The target is a dual specificity protein phosphatase from Euechinoidea, possibly a single domain of it.

Target sequence: MATEEELLCSFDELENVMKKGSIVIALPQRQIDEVYPNVYVGGESSAKDKQRLKTLGITHVLNCAHGRKFFHVDTDQKFYDELKIKFLGLGVSDFPQSNIKQHFDTAFKFMDEALQHENGKVLVHCVQGYSRSATIAIAYLMVSRNMTAQQAATTVREKREIGPNKGFLQQLCDLNEELHRKKEEGETKVAL

Starting minibinder: QPPGSLTLPERLAMQAYAESAALRDRPFGGRPESDEPPEADEAEGERLYRASLARVIARYRASQ

Co-folded model of the target and the binder:
């Protein structure tokens, strides 16, 4: 059983994961990375590189920066139809006040649908593959693989330099607390 | 450069993005009140990015 301190989450702890012991925030070196089996995180250039998506076998694209505004990526299902790739767009701005947590359930359903297929591979992207898409990927691993926020963030960071904004880090800590509470409630019911 | 590495323009854009994001971060502690930032905050974010990009490009040129 994890201690309360191991289950607590702060954005300082998550920021330390992102830095990997460095005093500076590390920046992505690649356009796209496989951060977990069949789960890819990348930026706009990777999302629009149809030949590369075909070569990688991407079957689903989750655009976490959907829209026409600055720092958004204006793609849609029609853009991907020729590749037979399924598309979902989430309109999230990369600002600390943006509510990304409201999109988790919709994103996770889409990613679960992708990963249920024998050859399913999902690209989770935003403009830079750094904040919005990283947050969604981390949250997915927390829910779908029973990881703490720190464990999920570590898993993604081992494959790609990432840095969700401070508001997104707080929302991941909120999810971590919520999932811990639900686990405690389920374990109590079984024991009783 | 390994296959799939960021191009120079992408690296400069990524650097500018990270620097401008740090300028628009707020202190930890607040919960989101809205789904989206106000339009003025988004316009400010774009201005901060463009200023950061100019600085990043200037630093790169000075280092050549």
């Amino acid at each position: 059983m994890a201690t309360e301190e191991e289950l607590l989450c702060s954005f300082d702890e998550l920021e330390n994961v992102m830095k990997k012991g460095s005093i500076v925030i590390a920046l992505p070196q690649r356009q796209i990375d496989e951060v977990y089996p069949n789960v890819y995180v990348g930026g706009e250039s990777s999302a629009k590189d149809k030949q590369r998506l075909k070569t990688l076998g991407i079957t689903h694209v989750l655009n976490c920066a959907h829209g026409r505004k600055f720092f958004h990526v204006d793609t849609d299902q029609k853009f991907y139809d020729e590749l037979k790739i399924k598309f979902l767009g989430l309109g999230v701005s990369d600002f600390p006040q943006s509510n990304i947590k409201q999109h988790f359930d919709t994103a996770f359903k889409f990613m679960d649908e992708a990963l249920q297929h024998e050859n399913g591979k999902v690209l989770v992207h935003c403009v830079q593959g750094y904040s919005r898409s990283a947050t969604i990927a981390i949250a997915y691993l927390m829910v779908s693989r029973n990881m703490t926020a720190q464990q999920a963030a570590t898993t993604v960071r081992e494959k790609r330099e990432i840095g969700p904004n401070k508001g997104f880090l707080q929302q991941l800590c909120d999810l971590n607390e919520e999932l811990h509470r639900k686990k405690e409630e389920g374990e109590t019911k079984v024991a009783l | 450069q390994p296959p799939g590495s960021l191009t120079l323009p992408e690296r400069l854009a990524m650097q500018a993005y990270a620097e401008s994001a740090a300028l628009r971060d707020r202190p930890f502690g607040g919960r989101p009140e809205s789904d989206e930032p106000p339009e003025a905050d988004e316009a400010e974010g774009e201005r901060l990015y463009r200023a950061s990009l100019a600085r990043v490009i200037a630093r790169y040129r000075a280092s050549q």

All structures and effects on binding described here are computed, not measured.

## Step 1

Binding strength for the Glu10Lys + Arg31Met + Pro32Lys + Glu46Val variant is predicted to be lower than for the starting design, which remains the current lead. In the binder's first helix, Glu10 hydrogen-bonds to target Gln31 and Ser45. Lysine cannot accept hydrogen bonds and loses both, a cost that may outweigh the new packing of binder Met31 against target Gly167 and Gln171.

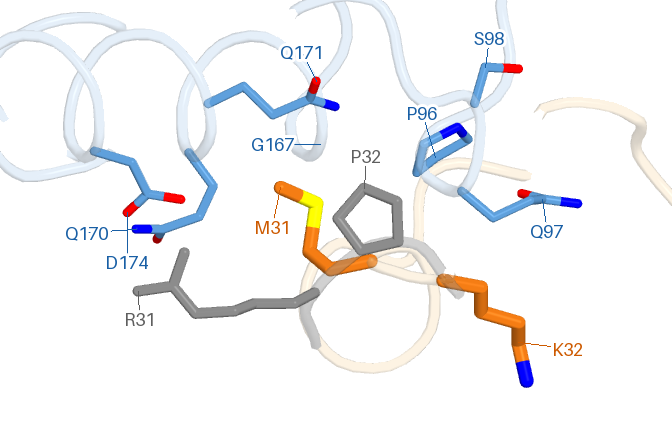
Arg31Met and Pro32Lys near target Gln97, Gly167 and Gln171, with old side chains gray, new ones orange and target residues blue. These views use one predicted model apiece and draw its polar contacts as dashes; only those that persist from model to model count as bonds in the text.

## Step 2

With Pro2Asp + Met14Gln + Arg24Val + Arg26Glu applied, predicted binding is reduced. Binder Asp2 gains a salt bridge to target Arg30, but the first helix gives up contacts. Gln14 trades methionine's packing on target Tyr130 for a hydrogen bond to target Gln128, and Val24 cannot reproduce arginine's hydrogen bond to the target's Asp94 backbone. These losses plausibly exceed the gains.

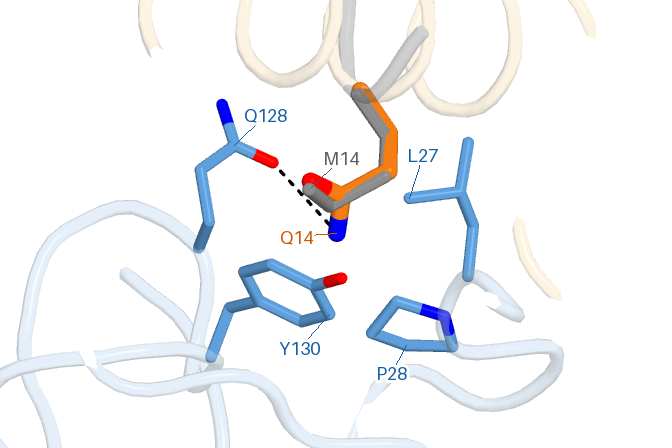
Met14Gln beside target Leu27, Pro28, Gln128 and Tyr130.

## Step 3

The modelled outcome of Ala13Ser + Glu46Ser + Tyr49Lys is a large loss of binding. In the binder's second helix, Tyr49 rests against target Phe70 and Phe71, and Glu46 against Phe70. Both replacements let go of Phe70, and the binder shifts. A flexible, charged lysine is probably a poor substitute for a ring on this aromatic patch.

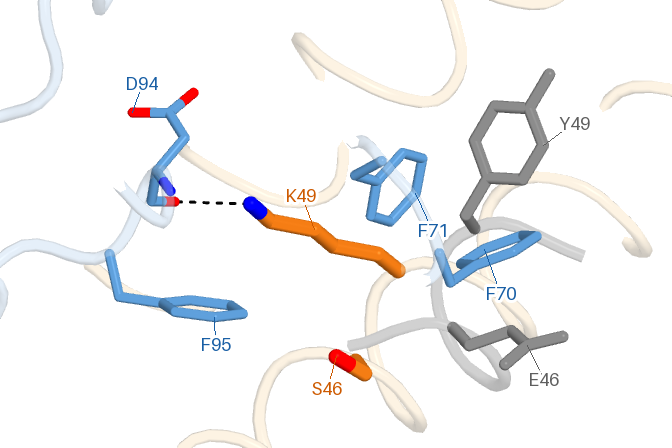
Tyr49Lys and Glu46Ser near target Phe70, Phe71 and Phe95.

## Step 4

From what the model says, Gln15Leu + Arg26Thr + Pro32Asp + Pro38Ser likely has no real effect on binding. Binder Leu15 lies against target Leu27 just as glutamine does, and the other edited positions only graze the target to begin with, which may explain the tolerance. The current lead stays.

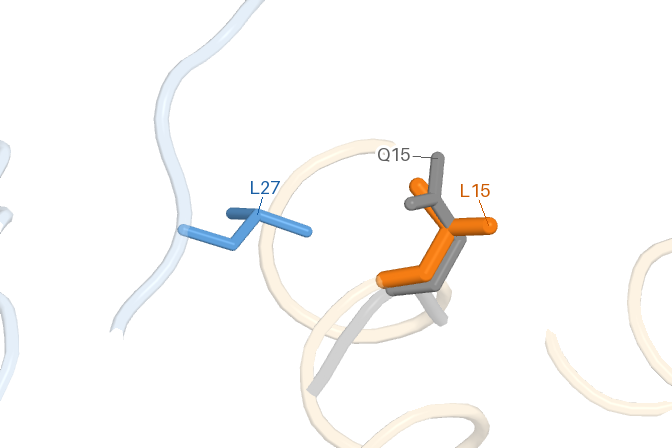
Gln15Leu beside target Leu27.

## Step 5

Glu33Gln + Glu36Ser + Tyr49Lys is predicted to impair binding severely. Binder Ser36 loses glutamate's salt bridge to target Lys69 and hydrogen bond to target Ser93. As in step 3, binder Lys49 misses target Phe70, and binder Tyr17 leaves target Phe71. The repetition points toward the Tyr49 edit, though it is not isolated.

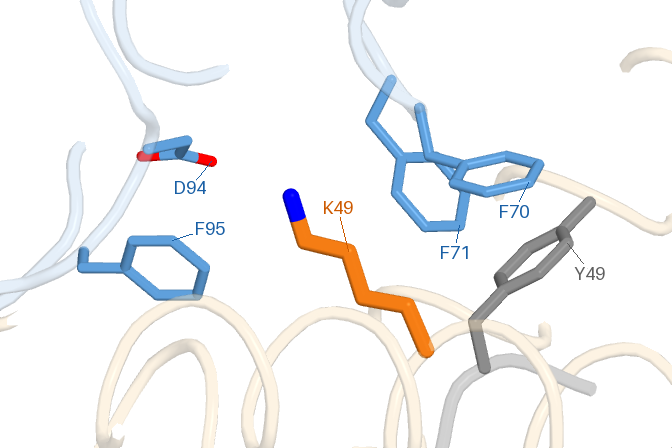
Tyr49Lys near target Phe70 and Phe71.

## Step 6

Computed binding strength for the Leu6Ile + Arg26Gln + Phe28Tyr variant is lower than for the current lead. In the binder's opening loop, Ile6 keeps leucine's backbone hydrogen bond to target Gln29. Binder Tyr28 leaves target Phe11 for Lys166 and Gly167, while binder Met14 loses target Tyr130. These modest changes do not clearly explain the decline.

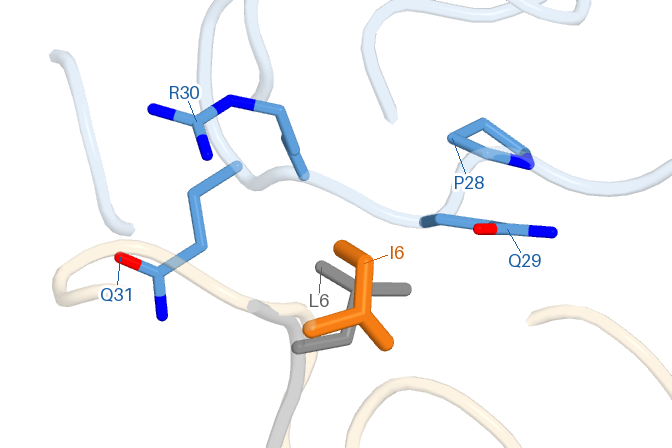
Leu6Ile alongside target Pro28, Gln29, Arg30 and Gln31.

## Step 7

With Ser5Gln + Asp25Asn + Pro37Asn + Glu46His applied, binding is expected to be reduced. Binder Asn25 and His46 keep their predecessors' packing, although Asn25 no longer offers a negative charge to target Lys166. In the binder's long connecting loop, Pro37 sits against target Ser93, Phe95 and Gln97, whereas polar Asn37 makes no lasting contact. That site may prefer a compact nonpolar group.

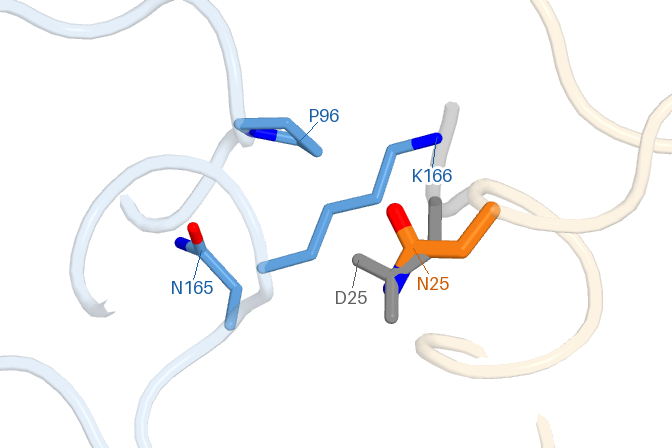
Asp25Asn near target Pro96, Asn165 and Lys166.

## Step 8

The predicted outcome of Glu10Asp + Pro32Lys + Glu46Leu is a loss of binding. Binder Leu46 still contacts target Phe70, but Asp10 loses the hydrogen bonds to target Gln31 and Ser45. Aspartate keeps the charge and is one carbon shorter, suggesting that reach matters here.

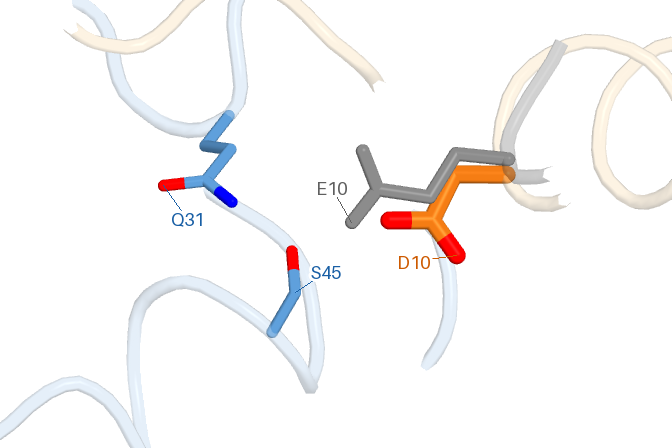
Glu10Asp near target Gln31 and Ser45.

## Step 9

According to the model, Leu6Ile + Glu10Gln + Tyr49Arg likely diminishes binding sharply. Binder Gln10, as long as glutamate, preserves both hydrogen bonds, and Ile6 keeps its backbone pairing. Binder Arg49 loses target Phe70, the binder shifts, and its Tyr17 separates from target Phe71 and Gln128. Removing the Tyr49 ring is again the likeliest cause.

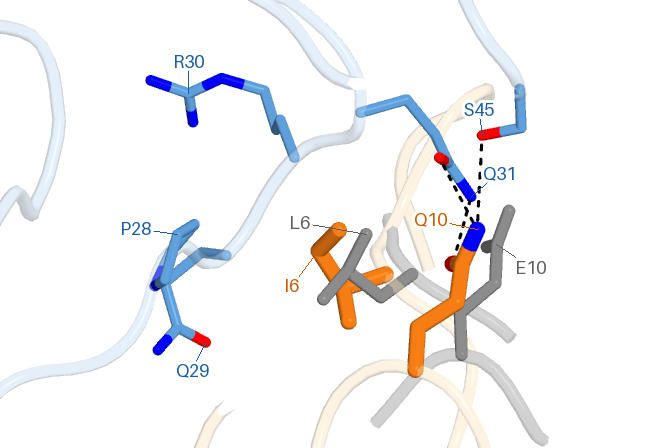
Leu6Ile and Glu10Gln near target Gln29, Arg30, Gln31 and Ser45.

## Step 10

Pro2Asp + Gly4Asp + Ala21Gln + Ser34Thr is predicted to improve binding. Binder Asp2 forms a salt bridge with target Arg30. Binder Asp4 keeps glycine's backbone hydrogen bond to target Gln31 and adds salt bridges to Arg30 and Arg52, so the acidic loop now complements a basic patch.

In the first helix, Ala21 has no steady partner, but the longer Gln21 hydrogen-bonds to target Asp94, Ser131 and the Gly163 backbone. Binder Thr34 makes no lasting contact. Both new sets of polar contacts may contribute, and all four edits are carried into the current lead.

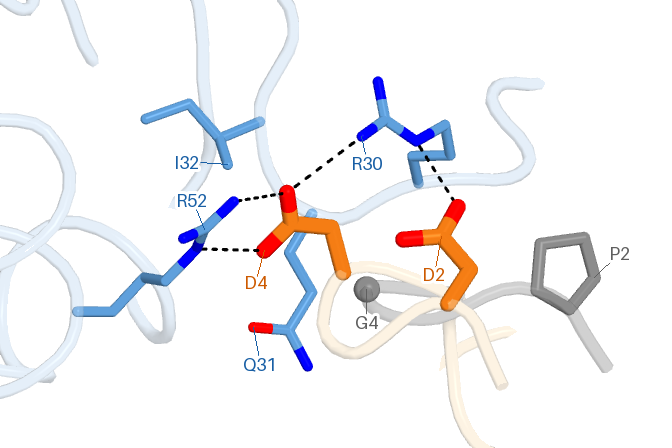
Gly4Asp and Pro2Asp near target Arg30, Gln31, Ile32 and Arg52.

## Step 11

Modelled binding strength for the Asp4Glu + Glu10Ile + Phe28Met + Glu42His variant is lower than for the current lead. Binder Glu4 keeps the salt bridge to target Arg52 but not to Arg30. Nonpolar Ile10 cannot hydrogen-bond to target Gln31 or Ser45, and binder His42 drops glutamate's bond to target Ser93. These scattered polar losses could share the blame.

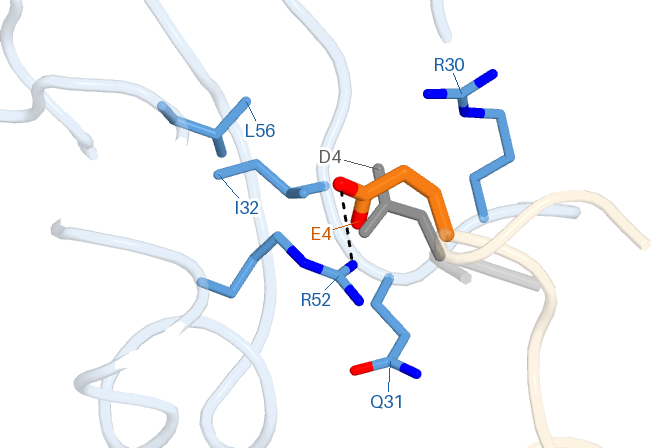
Asp4Glu near target Arg30, Ile32 and Arg52.

## Step 12

With Ala18Phe + Glu36Asn + Glu46Phe applied, predicted binding is greatly reduced. The model cannot place this binder reliably, so its contacts are unknown. In the current lead, Ala18 sits against target Tyr130 and Glu46 against target Phe70. A bulky ring might crowd either site, but that is conjecture.

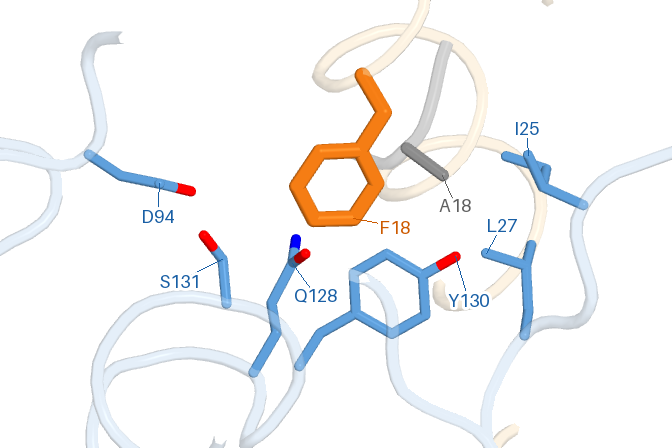
Ala18Phe with target Leu27, Gln128 and Tyr130.

## Step 13

The computed outcome of Ala18Lys + Glu36Gln + Glu42Met + Tyr49Arg is a large loss of binding. Binder Lys18 leaves target Tyr130 for Ile25 and Leu27, and nearby binder Gln21 loses its bonds to target Asp94 and Ser131. Binder Met42 gives up target Lys69 and Ser93 for Phe95. This time binder Arg49 touches both target Phe70 and Phe71, so keeping those contacts is apparently not enough.

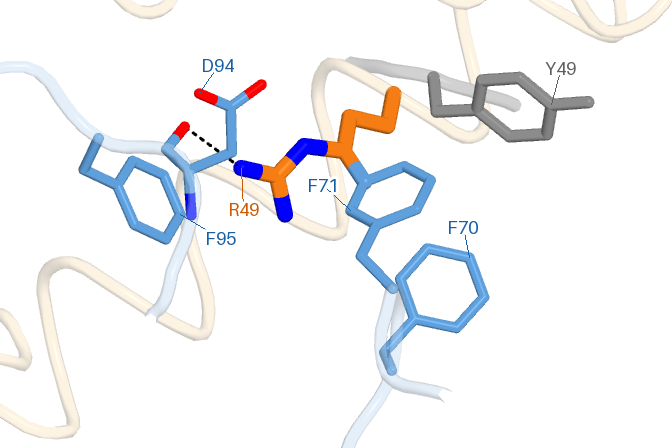
Tyr49Arg near target Phe70, Phe71, Asp94 and Phe95.

## Step 14

The model indicates that Leu6Asn + Met14Tyr + Asp25His + Tyr49Ser likely diminishes binding greatly. Binder Asn6 and Tyr14 add hydrogen bonds to the target backbone, but Tyr14 loses methionine's packing on target Tyr130. Binder His25 loses target Asn165 and Lys166, small Ser49 misses target Phe71, and the binder moves. The extra hydrogen bonds seem unable to offset the lost packing.

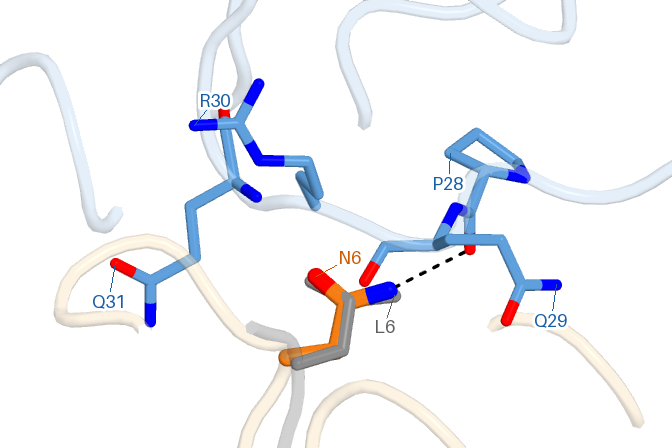
Leu6Asn alongside target Pro28, Gln29, Arg30 and Gln31.

## Step 15

Leu6Thr + Pro37Asn + Glu42Lys is expected to impair binding severely. Binder Thr6 keeps leucine's contacts and adds hydrogen bonds, while Asn37 again detaches. Binder Lys42 abandons target Lys69 and Ser93, plausibly because like charges repel. The binder shifts, and its Met14, Tyr17 and Ala18 all lose target Tyr130.

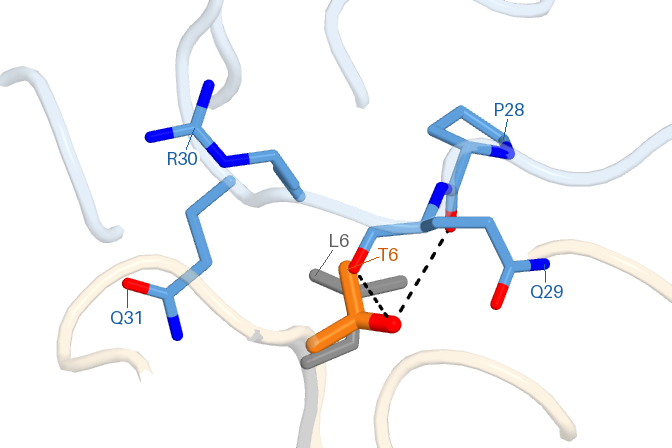
Leu6Thr alongside target Pro28, Gln29, Arg30 and Gln31.

## Step 16

Predicted binding strength for the Pro37Val + Glu39Asp + Arg50Asp variant is higher than for the current lead. There, binder Pro37 packs only against target Gln97, whereas Val37 settles against Ser93 and Phe95, a fitting partner for a nonpolar side chain. In the second helix, Asp39 forms a salt bridge with target Lys69 that Glu39 does not make. Binder Asp50 stays clear of the target, which Arg50 only brushes.

The connecting loop also gains contacts: binder Glu33 pairs with target Lys101, and binder Thr34 makes a backbone hydrogen bond with target Gln97. The credit cannot be divided among the three edits, and all are kept.

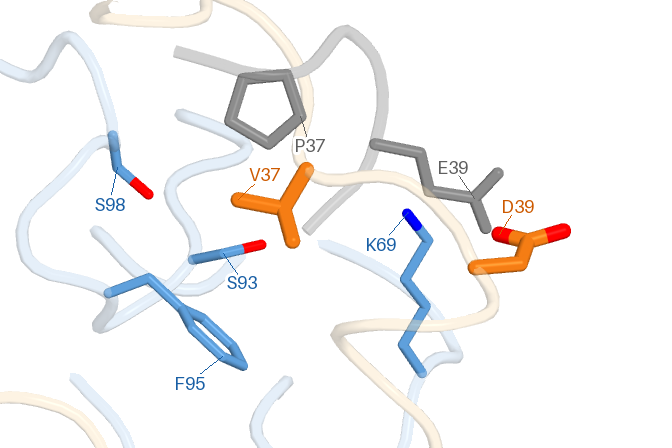
Pro37Val and Glu39Asp near target Lys69, Ser93 and Phe95, with the old binder overlaid on the new pose.

## The resulting design

The best design overall combines the edits of steps 10 and 16. It is predicted to bind better than the starting design, with a confidently modelled interface.

Final sequence: QDPDSLTLPERLAMQAYAESQALRDRPFGGRPETDEVPDADEAEGERLYDASLARVIARYRASQ

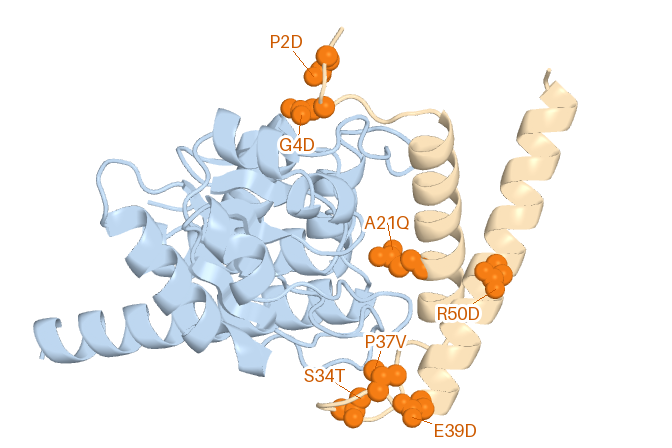
The whole final complex, with the target pale blue, the binder pale orange and side chains that differ from the start as orange spheres.

## What this target wants

The predictions favor acidic binder residues facing the target's basic ones: Asp2 and Asp4 at target Arg30 and Arg52, and Asp39 and Glu42 near target Lys69. Binder position 10 appears to need a long hydrogen-bond acceptor for target Gln31 and Ser45, and position 21 suits a glutamine reaching target Asp94 and Ser131. Binder Arg24 and Asp25 add bonds to target Asp94 and Lys166, respectively.

For packing, they favor binder Leu6 along target Gln29 to Gln31; Met14, Tyr17 and a small Ala18 around target Tyr130; and a compact nonpolar residue at binder position 37 against target Phe95. Binder Tyr49 on target Phe70 and Phe71 looks especially worth keeping, since every variant replacing it has far weaker predicted binding.

Though each comes from combined edits, the patterns argue against a short, basic or nonpolar residue at binder position 10, bulk at 18, asparagine at 37 and loss of the acid at 42.